The target is the nitrate- and nitrite-responsive positive regulator of Enterobacteriaceae, or possibly one domain of it. The site considered here is a mostly helical surface with an adjoining loop.

Target sequence: MMTNMESRPGATQWFHYARQLENTQLRQLAQSGKLVSRISHLVHMLQCERGASNIWLCSAGQLYGPEIRASRALVDEEHARLQSLLQEMRPMANSALCHRIAGAVWCLEQLPQLREAVSGRHSDAPQAMDQYSRTLRHLLSIVPQLNDNIDHPHIAGGDGRAVQLYAG

Starting design, a 64-residue minibinder: MDLEKMKRGREQFLSTDPSDQMLEIARRGLKRGLREYKDPEKREIAEAFLELVEKAMAERAAAA

Structure prediction before any mutation:
Amino acid sequence: MMTNMESRPGATQWFHYARQLENTQLRQLAQSGKLVSRISHLVHMLQCERGASNIWLCSAGQLYGPEIRASRALVDEEHARLQSLLQEMRPMANSALCHRIAGAVWCLEQLPQLREAVSGRHSDAPQAMDQYSRTLRHLLSIVPQLNDNIDHPHIAGGDGRAVQLYAG
Amino acid sequence: MDLEKMKRGREQFLSTDPSDQMLEIARRGLKRGLREYKDPEKREIAEAFLELVEKAMAERAAAA
Repeated sequence: MMTNMESRPGATQWFHYARQLENTQLRQLAQSGKLVSRISHLVHMLQCERGASNIWLCSAGQLYGPEIRASRALVDEEHARLQSLLQEMRPMANSALCHRIAGAVWCLEQLPQLREAVSGRHSDAPQAMDQYSRTLRHLLSIVPQLNDNIDHPHIAGGDGRAVQLYAG
Repeated sequence: MDLEKMKRGREQFLSTDPSDQMLEIARRGLKRGLREYKDPEKREIAEAFLELVEKAMAERAAAA
């Protein structure tokens, strides 16, 4: 807050304010980058688990038993790392980002039940793949929302990084 | 080996609409398995799935 007499900043002060805002934006971008990286790693491992589960179910349990166990361990490792990051992050997020995160977390909480159905072959492959794909969609939906929260056209005008954060 | 189960497995796999990435992961894993599997029945199942995966990949490449 500034008083009228004390609020006549010169050019040097305005350059200082600009630098402070740039530093804040860089820190926020770094936090968002960490979140995107953890989501990308978890998505990749979950795609591997989905693929192994598909072959297991479609081979009537004859193929890919060890691959299911290995992929599940990797998913759990990346899931734990994402959870740790979410606990450390102060959400810079608006309500929309929090809703995306909540949806993804809810789907991840259903993963033990899905895994039991896959291991025991109580689910058919299309049903299990649909549930894995839903989880992947919720996770991936966080990335565009992060871009919208950080990069508006005015901020991202000379920086194309935001439009390249989508993963496949 | 049960031919009926193999036919159902192949039909289920196609019905899951696998992504290009899922197909590539499956192809690599099936090829690794064929270097390691000793059981003739497992080898036959893996060869059938590998053929299915490679056919699907070829069809998508031709459509692109």

On the target, the site takes in helical residues from His44 to Ser59, the loop residues Ala60, Gln62, Leu63 and Tyr64, and further helical positions at Glu67, Ala125, Pro126 and Met129. All complexes described here are computed models, and every binding outcome is a prediction drawn from them, not a measurement. Each variant is made from and compared with the baseline, the best design so far. The first baseline is the starting design, which has no reliable placement on the target.

The variant T16V/G29M/L30W comes out behind in the prediction. It adds hydrophobic side chains to helices 1 and 2 of the binder, but a well-defined complex is still lacking, so no contact explains the loss.

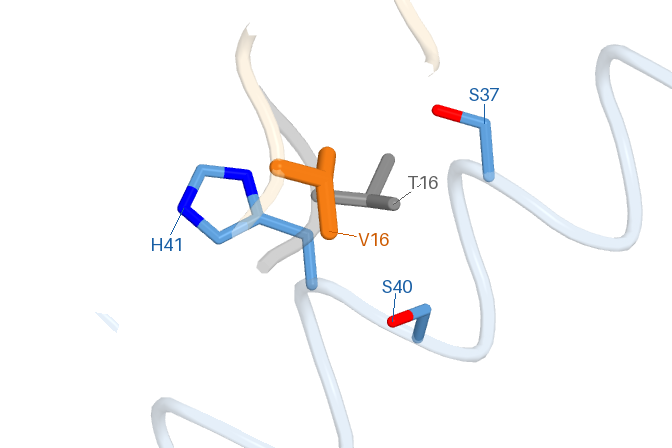
T16V near target Ser37, Ser40 and His41, with the old binder laid onto the new pose; in close-ups the old side chain is gray, the new one orange and target residues blue. In every panel, a dashed line is a polar contact in that particular model; a bond that most other predictions lack is treated as absent in the text.

With Q12K, predicted affinity falls. The substitution puts a positive charge on binder helix 1, and the binder's position remains too uncertain to suggest a cause.

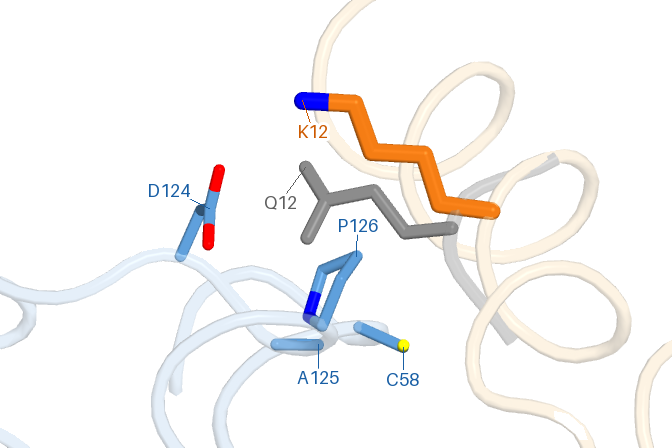
Q12K with target Cys58, Asp124, Ala125 and Pro126.

L30F, in binder helix 2, is predicted to be damaging. An aromatic ring in place of leucine does not settle the binder on the target.

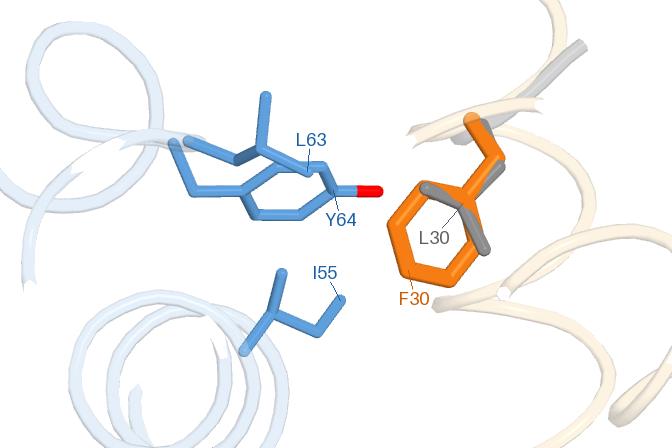
L30F with target Ile55, Leu63 and Tyr64.

K42H, in binder helix 3, also comes out behind in the prediction. Histidine is shorter than lysine and largely uncharged, but there is again no dependable interface to interpret.

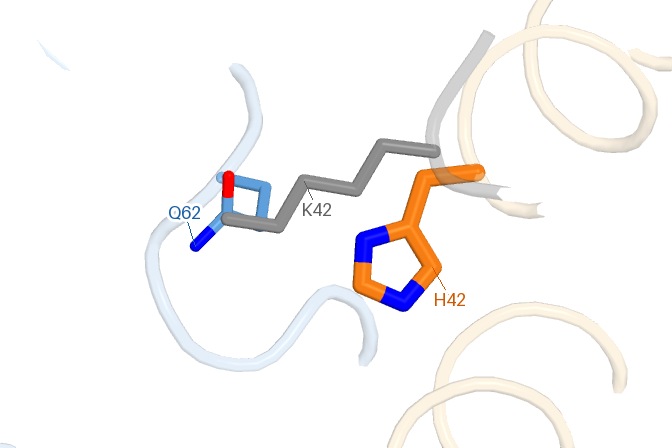
K42H near target Gln62, with the old binder laid onto the new pose.

Q12M leaves predicted affinity about the same. The binder now takes a defined position, with its Met12 against target Cys58, Ala125 and Pro126. A nonpolar side chain is a reasonable match for that patch, but it brings no clear gain and is not kept.

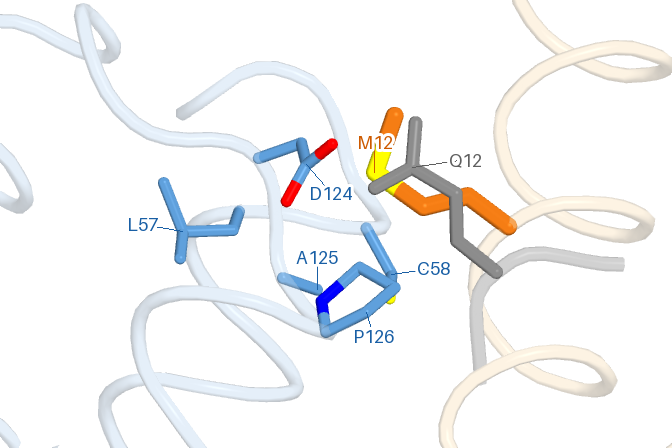
Q12M with target Leu57, Cys58, Asp124, Ala125 and Pro126.

With M22Q, in binder helix 2, predicted affinity rises sharply. The complex becomes well defined: binder Gln22 hydrogen-bonds to the backbone of target Gln47 and Gly51 and to the side chains of Gln47 and Arg50, and it also rests against Arg50. An amide can both donate and accept hydrogen bonds, so it probably anchors the binder on this polar stretch in a way methionine cannot. This variant becomes the baseline.

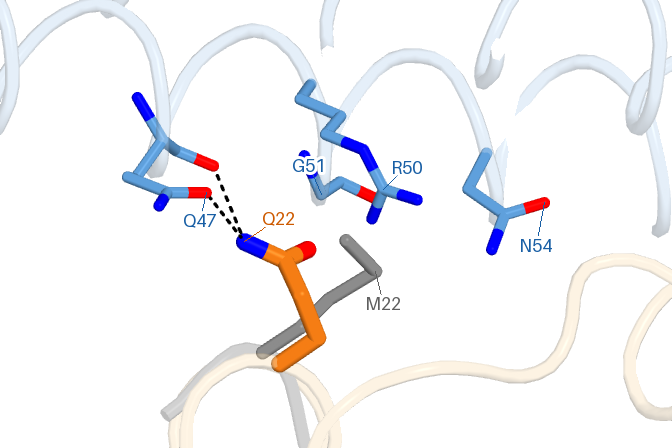
M22Q with target Gln47, Arg50, Gly51 and Asn54.

I45R, in binder helix 3, is predicted to be severely damaging. Binder Ile45 lies against Gln62 and Leu63 of the target loop, and with arginine the binder no longer has a dependable placement. A long, charged side chain is probably a poor replacement for compact hydrophobic packing beside a leucine.

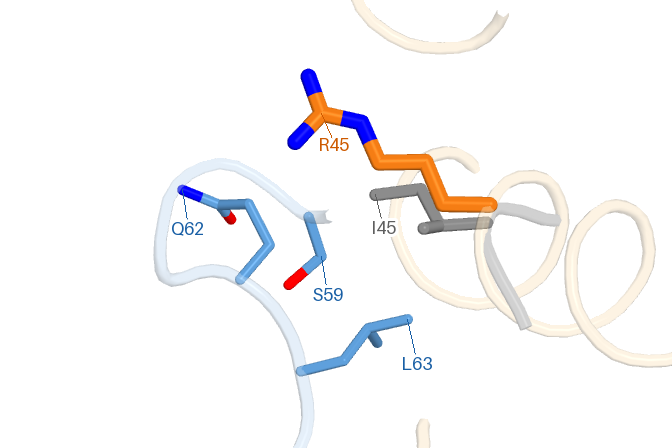
I45R with target Ser59, Gln62 and Leu63.

The variant Q12A/T16S/I25D comes out behind in the prediction. In the baseline, binder Gln12 and Thr16 together cover target Asn54, Cys58, Ala125, Pro126 and Met129, and Thr16 hydrogen-bonds to Asn54. The smaller Ala12 and Ser16 reach only Pro126. Binder position 25 trades packing on target Gln47 for a salt bridge to Arg50, while the binder shifts and its Gln22 loses the bond to the Gln47 backbone. The salt bridge apparently does not offset these losses, though no single substitution can be blamed.

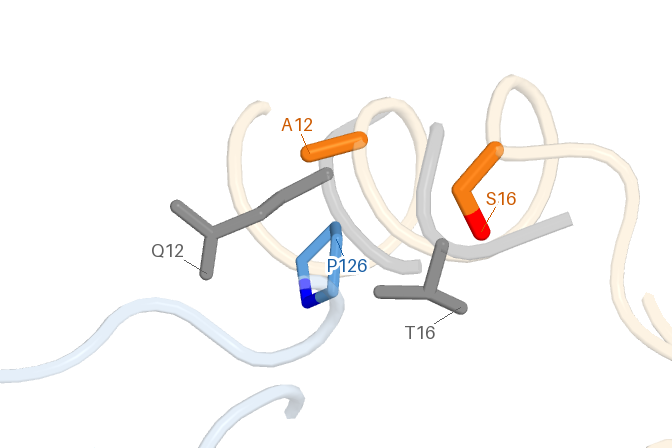
T16S and Q12A near target Pro126, with the old binder laid onto the new pose.

T16N is predicted to be advantageous. Binder Asn16 keeps only the contact with target Met129, giving up threonine's hydrogen bond to Asn54 and its wider packing, so the local contacts do not explain the gain. Adjustments elsewhere in helix 1 may contribute: the backbone of binder Phe13 now bonds to target Asn54, and binder Met6 replaces Met1 against target Ser59. The baseline now carries T16N/M22Q.

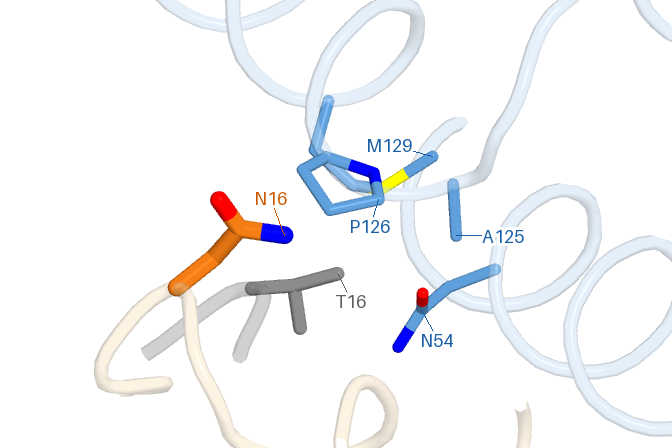
T16N with target Asn54, Ala125, Pro126 and Met129.

With S15K/N16T/Q22E, predicted affinity falls. Binder Lys15 meets target Pro126 more fully than serine did, Thr16 recovers its earlier contacts, and Glu22 forms a salt bridge with target Arg50 in place of glutamine's hydrogen bond. The backbone bond from binder Phe13 to target Asn54 is lost. Undoing the favorable T16N may be part of the cost, as may glutamate's inability to donate hydrogen bonds, but the effects cannot be separated.

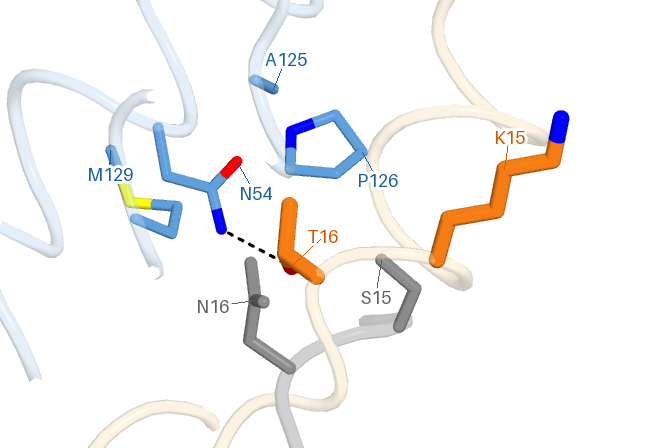
N16T and S15K with target Asn54, Ala125, Pro126 and Met129.

The variant F13Y/Q21F/E36R comes out ahead in the prediction. Binder Tyr13 keeps the backbone bond to target Asn54 and the packing on Ile55 and Cys58, and now also lies against Asn54. Binder Phe21 spreads over target His44, Gln47 and Cys48, where glutamine only grazed His44. Binder Arg36 forms a salt bridge with target Glu67, whereas the like-charged Glu36 had no lasting partner. Elsewhere, binder Asn16 gains hydrogen bonds to target Arg50 and Asn54, and binder Arg32 gives up its own bridge to Glu67. Broader packing and complementary charge are both plausible contributors, and all three substitutions join the baseline.

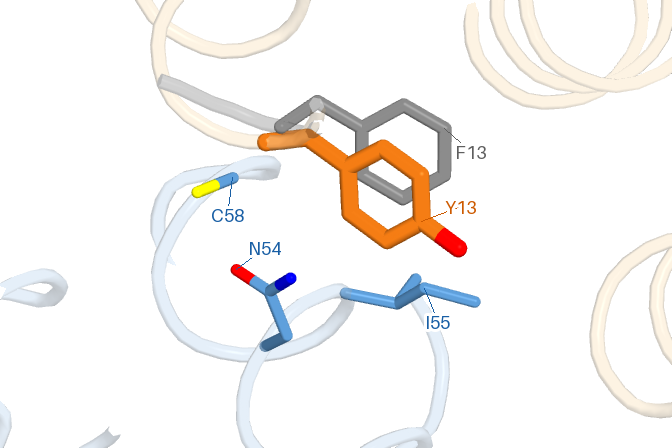
F13Y with target Asn54, Ile55 and Cys58.

Y13G/N16S/D17A causes a steep fall in predicted affinity. The binder's placement becomes uncertain, and the likely causes lie in helix 1: glycine removes the ring that covered target Asn54, Ile55 and Cys58 and tends to destabilize helices, while serine has less reach than asparagine. Binder Asp17 only brushed target Arg50, although its share of the loss is unknown.

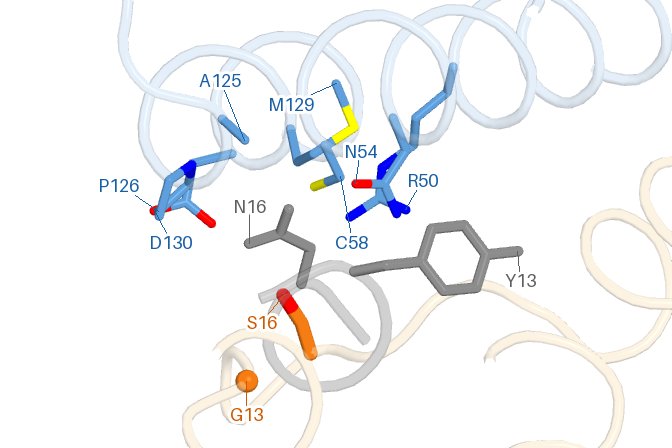
N16S and Y13G with target Arg50, Asn54, Cys58, Ala125, Pro126, Met129 and Asp130, with the variant laid onto the earlier design's pose.

P18H, in the loop after binder helix 1, is predicted to be damaging. Proline makes only glancing contact with target Arg50 and Asn54, and histidine only with Asn54. Nearby, the backbones of binder Tyr13 and Asn16 lose their hydrogen bonds to the target, although binder Asp17 and Gln22 gain others. The rigid proline may help indirectly, by holding the end of the helix in position.

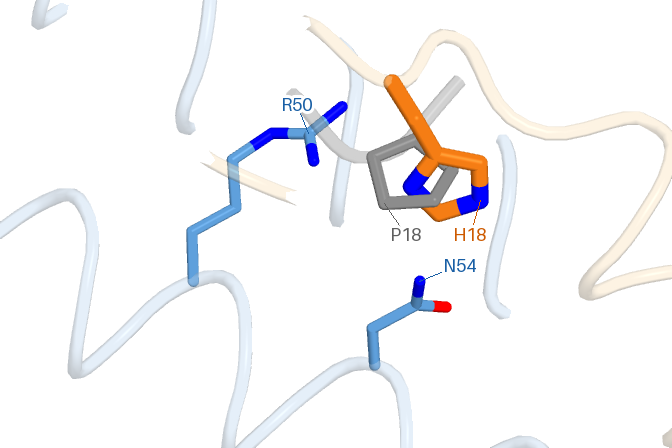
P18H with target Arg50 and Asn54.

L52V is predicted to be tolerated, without clear gain. Neither side chain at this position in binder helix 3 makes sustained contact with the target, which fits the neutral result. The baseline keeps leucine.

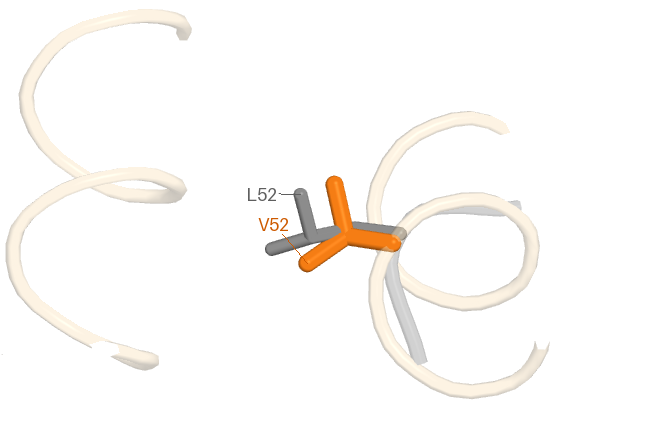
L52V, with no target residue close enough to be drawn.

M6Q comes out about level in the prediction. Binder Met6 rests on target Ser59, while glutamine hydrogen-bonds to that residue's backbone, and binder Lys5 moves near the like-charged target Arg121. These changes seem to balance, and the substitution is not adopted.

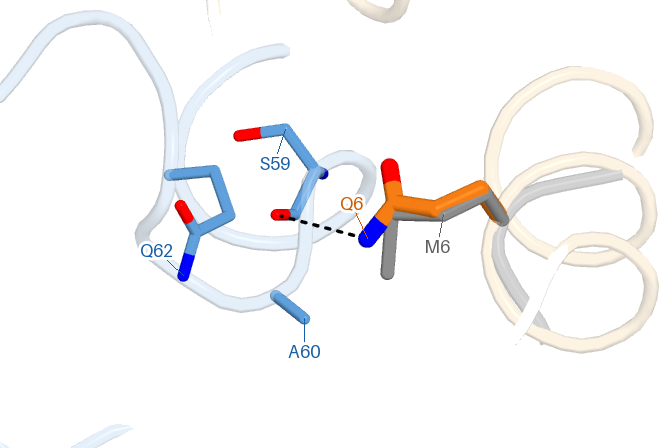
M6Q with target Ser59, Ala60 and Gln62.

With I25N, predicted affinity is essentially unchanged. Binder Ile25 sits against target Cys48, whereas asparagine only skims Cys48 and Tyr64, and binder Ser19 gains a hydrogen bond to target Gln47. Either the packing matters little or the new bond compensates. Isoleucine stays in the baseline.

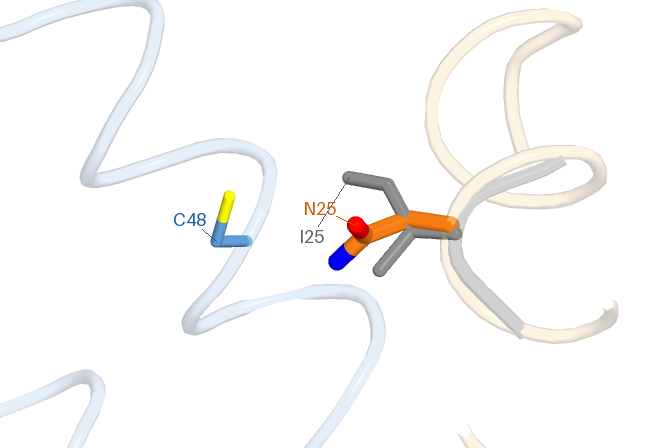
I25N with target Cys48.

Y13F comes out far behind in the prediction. Removing just the hydroxyl from the binder ring that lies on target Asn54, Ile55 and Cys58 leaves the complex poorly defined. The contacts do not explain so large an effect, since the hydrogen bond to Asn54 uses the backbone of Tyr13. Phenylalanine also supported a defined complex before Q21F/E36R was present, so the need for tyrosine appears to depend on the surrounding sequence.

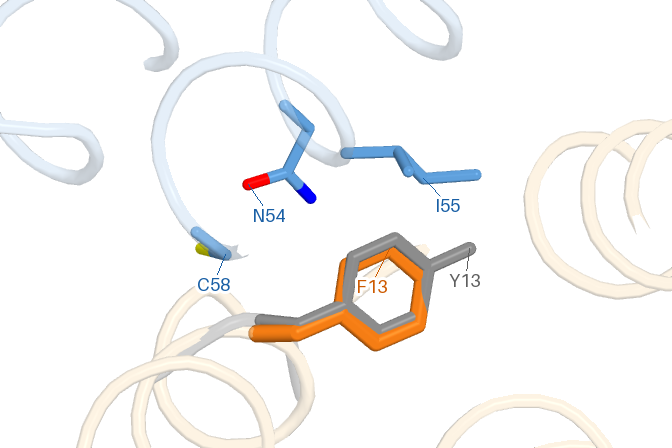
Y13F with target Asn54, Ile55 and Cys58.

The combination M6Q/I25N/L52V is predicted to be tolerated, finishing about even with the baseline. Binder Gln6 touches target Ser59 and bonds to its backbone, Asn25 makes only marginal contact, and Val52 has no steady partner. Binder Gln22 and Phe49 gain contacts with target Gln47 and Ile55, respectively, while binder Leu30 loses its backbone bond to target Tyr64. The individually neutral substitutions remain neutral together and are not kept.

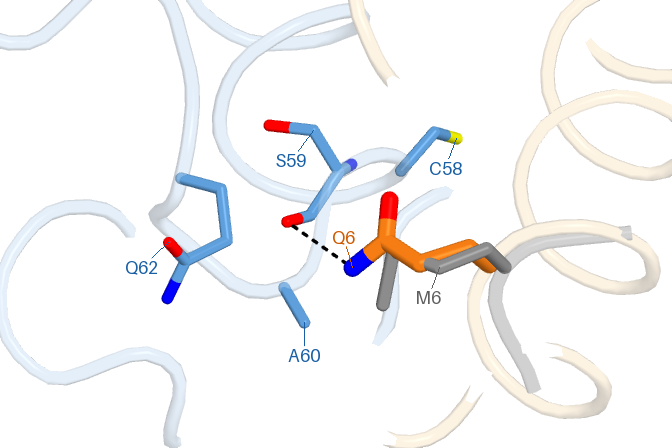
M6Q in the combined variant, with target Cys58, Ser59, Ala60 and Gln62.

The best design overall carries F13Y/T16N/Q21F/M22Q/E36R. It has a well-defined modeled interface and is far ahead of the starting design in the prediction.

Final sequence: MDLEKMKRGREQYLSNDPSDFQLEIARRGLKRGLRRYKDPEKREIAEAFLELVEKAMAERAAAA

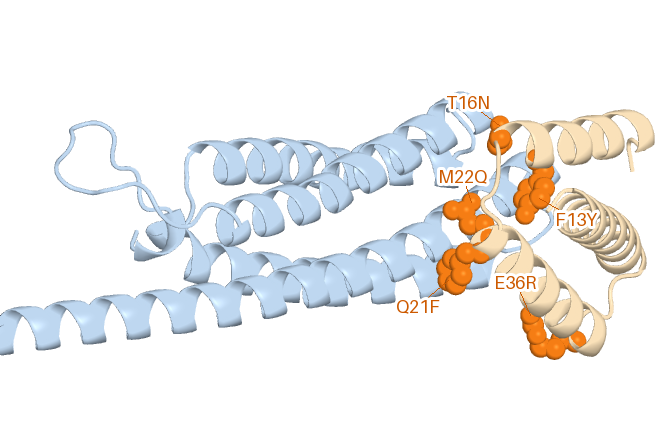
The whole final complex, with the target pale blue, the binder pale orange and the side chains that differ from the start as orange spheres.

The predictions favor a binder that meets the target's polar stretch around Gln47, Arg50 and Asn54 with neutral amides. Glutamine at binder position 22 has the strongest support, and asparagine is preferred over threonine at 16. Beside them, the final interface favors tyrosine at 13, lying over target Asn54, Ile55 and Cys58, and a hydrophobic side chain such as isoleucine at 45, against target Gln62 and Leu63. An aromatic ring at binder position 21 over target His44, Gln47 and Cys48 and a positive charge at 36 facing target Glu67 also fit, though neither is tested alone. Binder positions 6 and 25 accept polar amides, and 52 accepts valine, without predicted benefit. The predictions argue against arginine at 45, histidine in place of the loop proline at 18, and loss of the Tyr13 hydroxyl in the final sequence. On the weaker evidence of combined substitutions, they also disfavor shrinking binder residues 12, 13 and 16, or placing acidic residues at 22 or 25, even though these form salt bridges with target Arg50.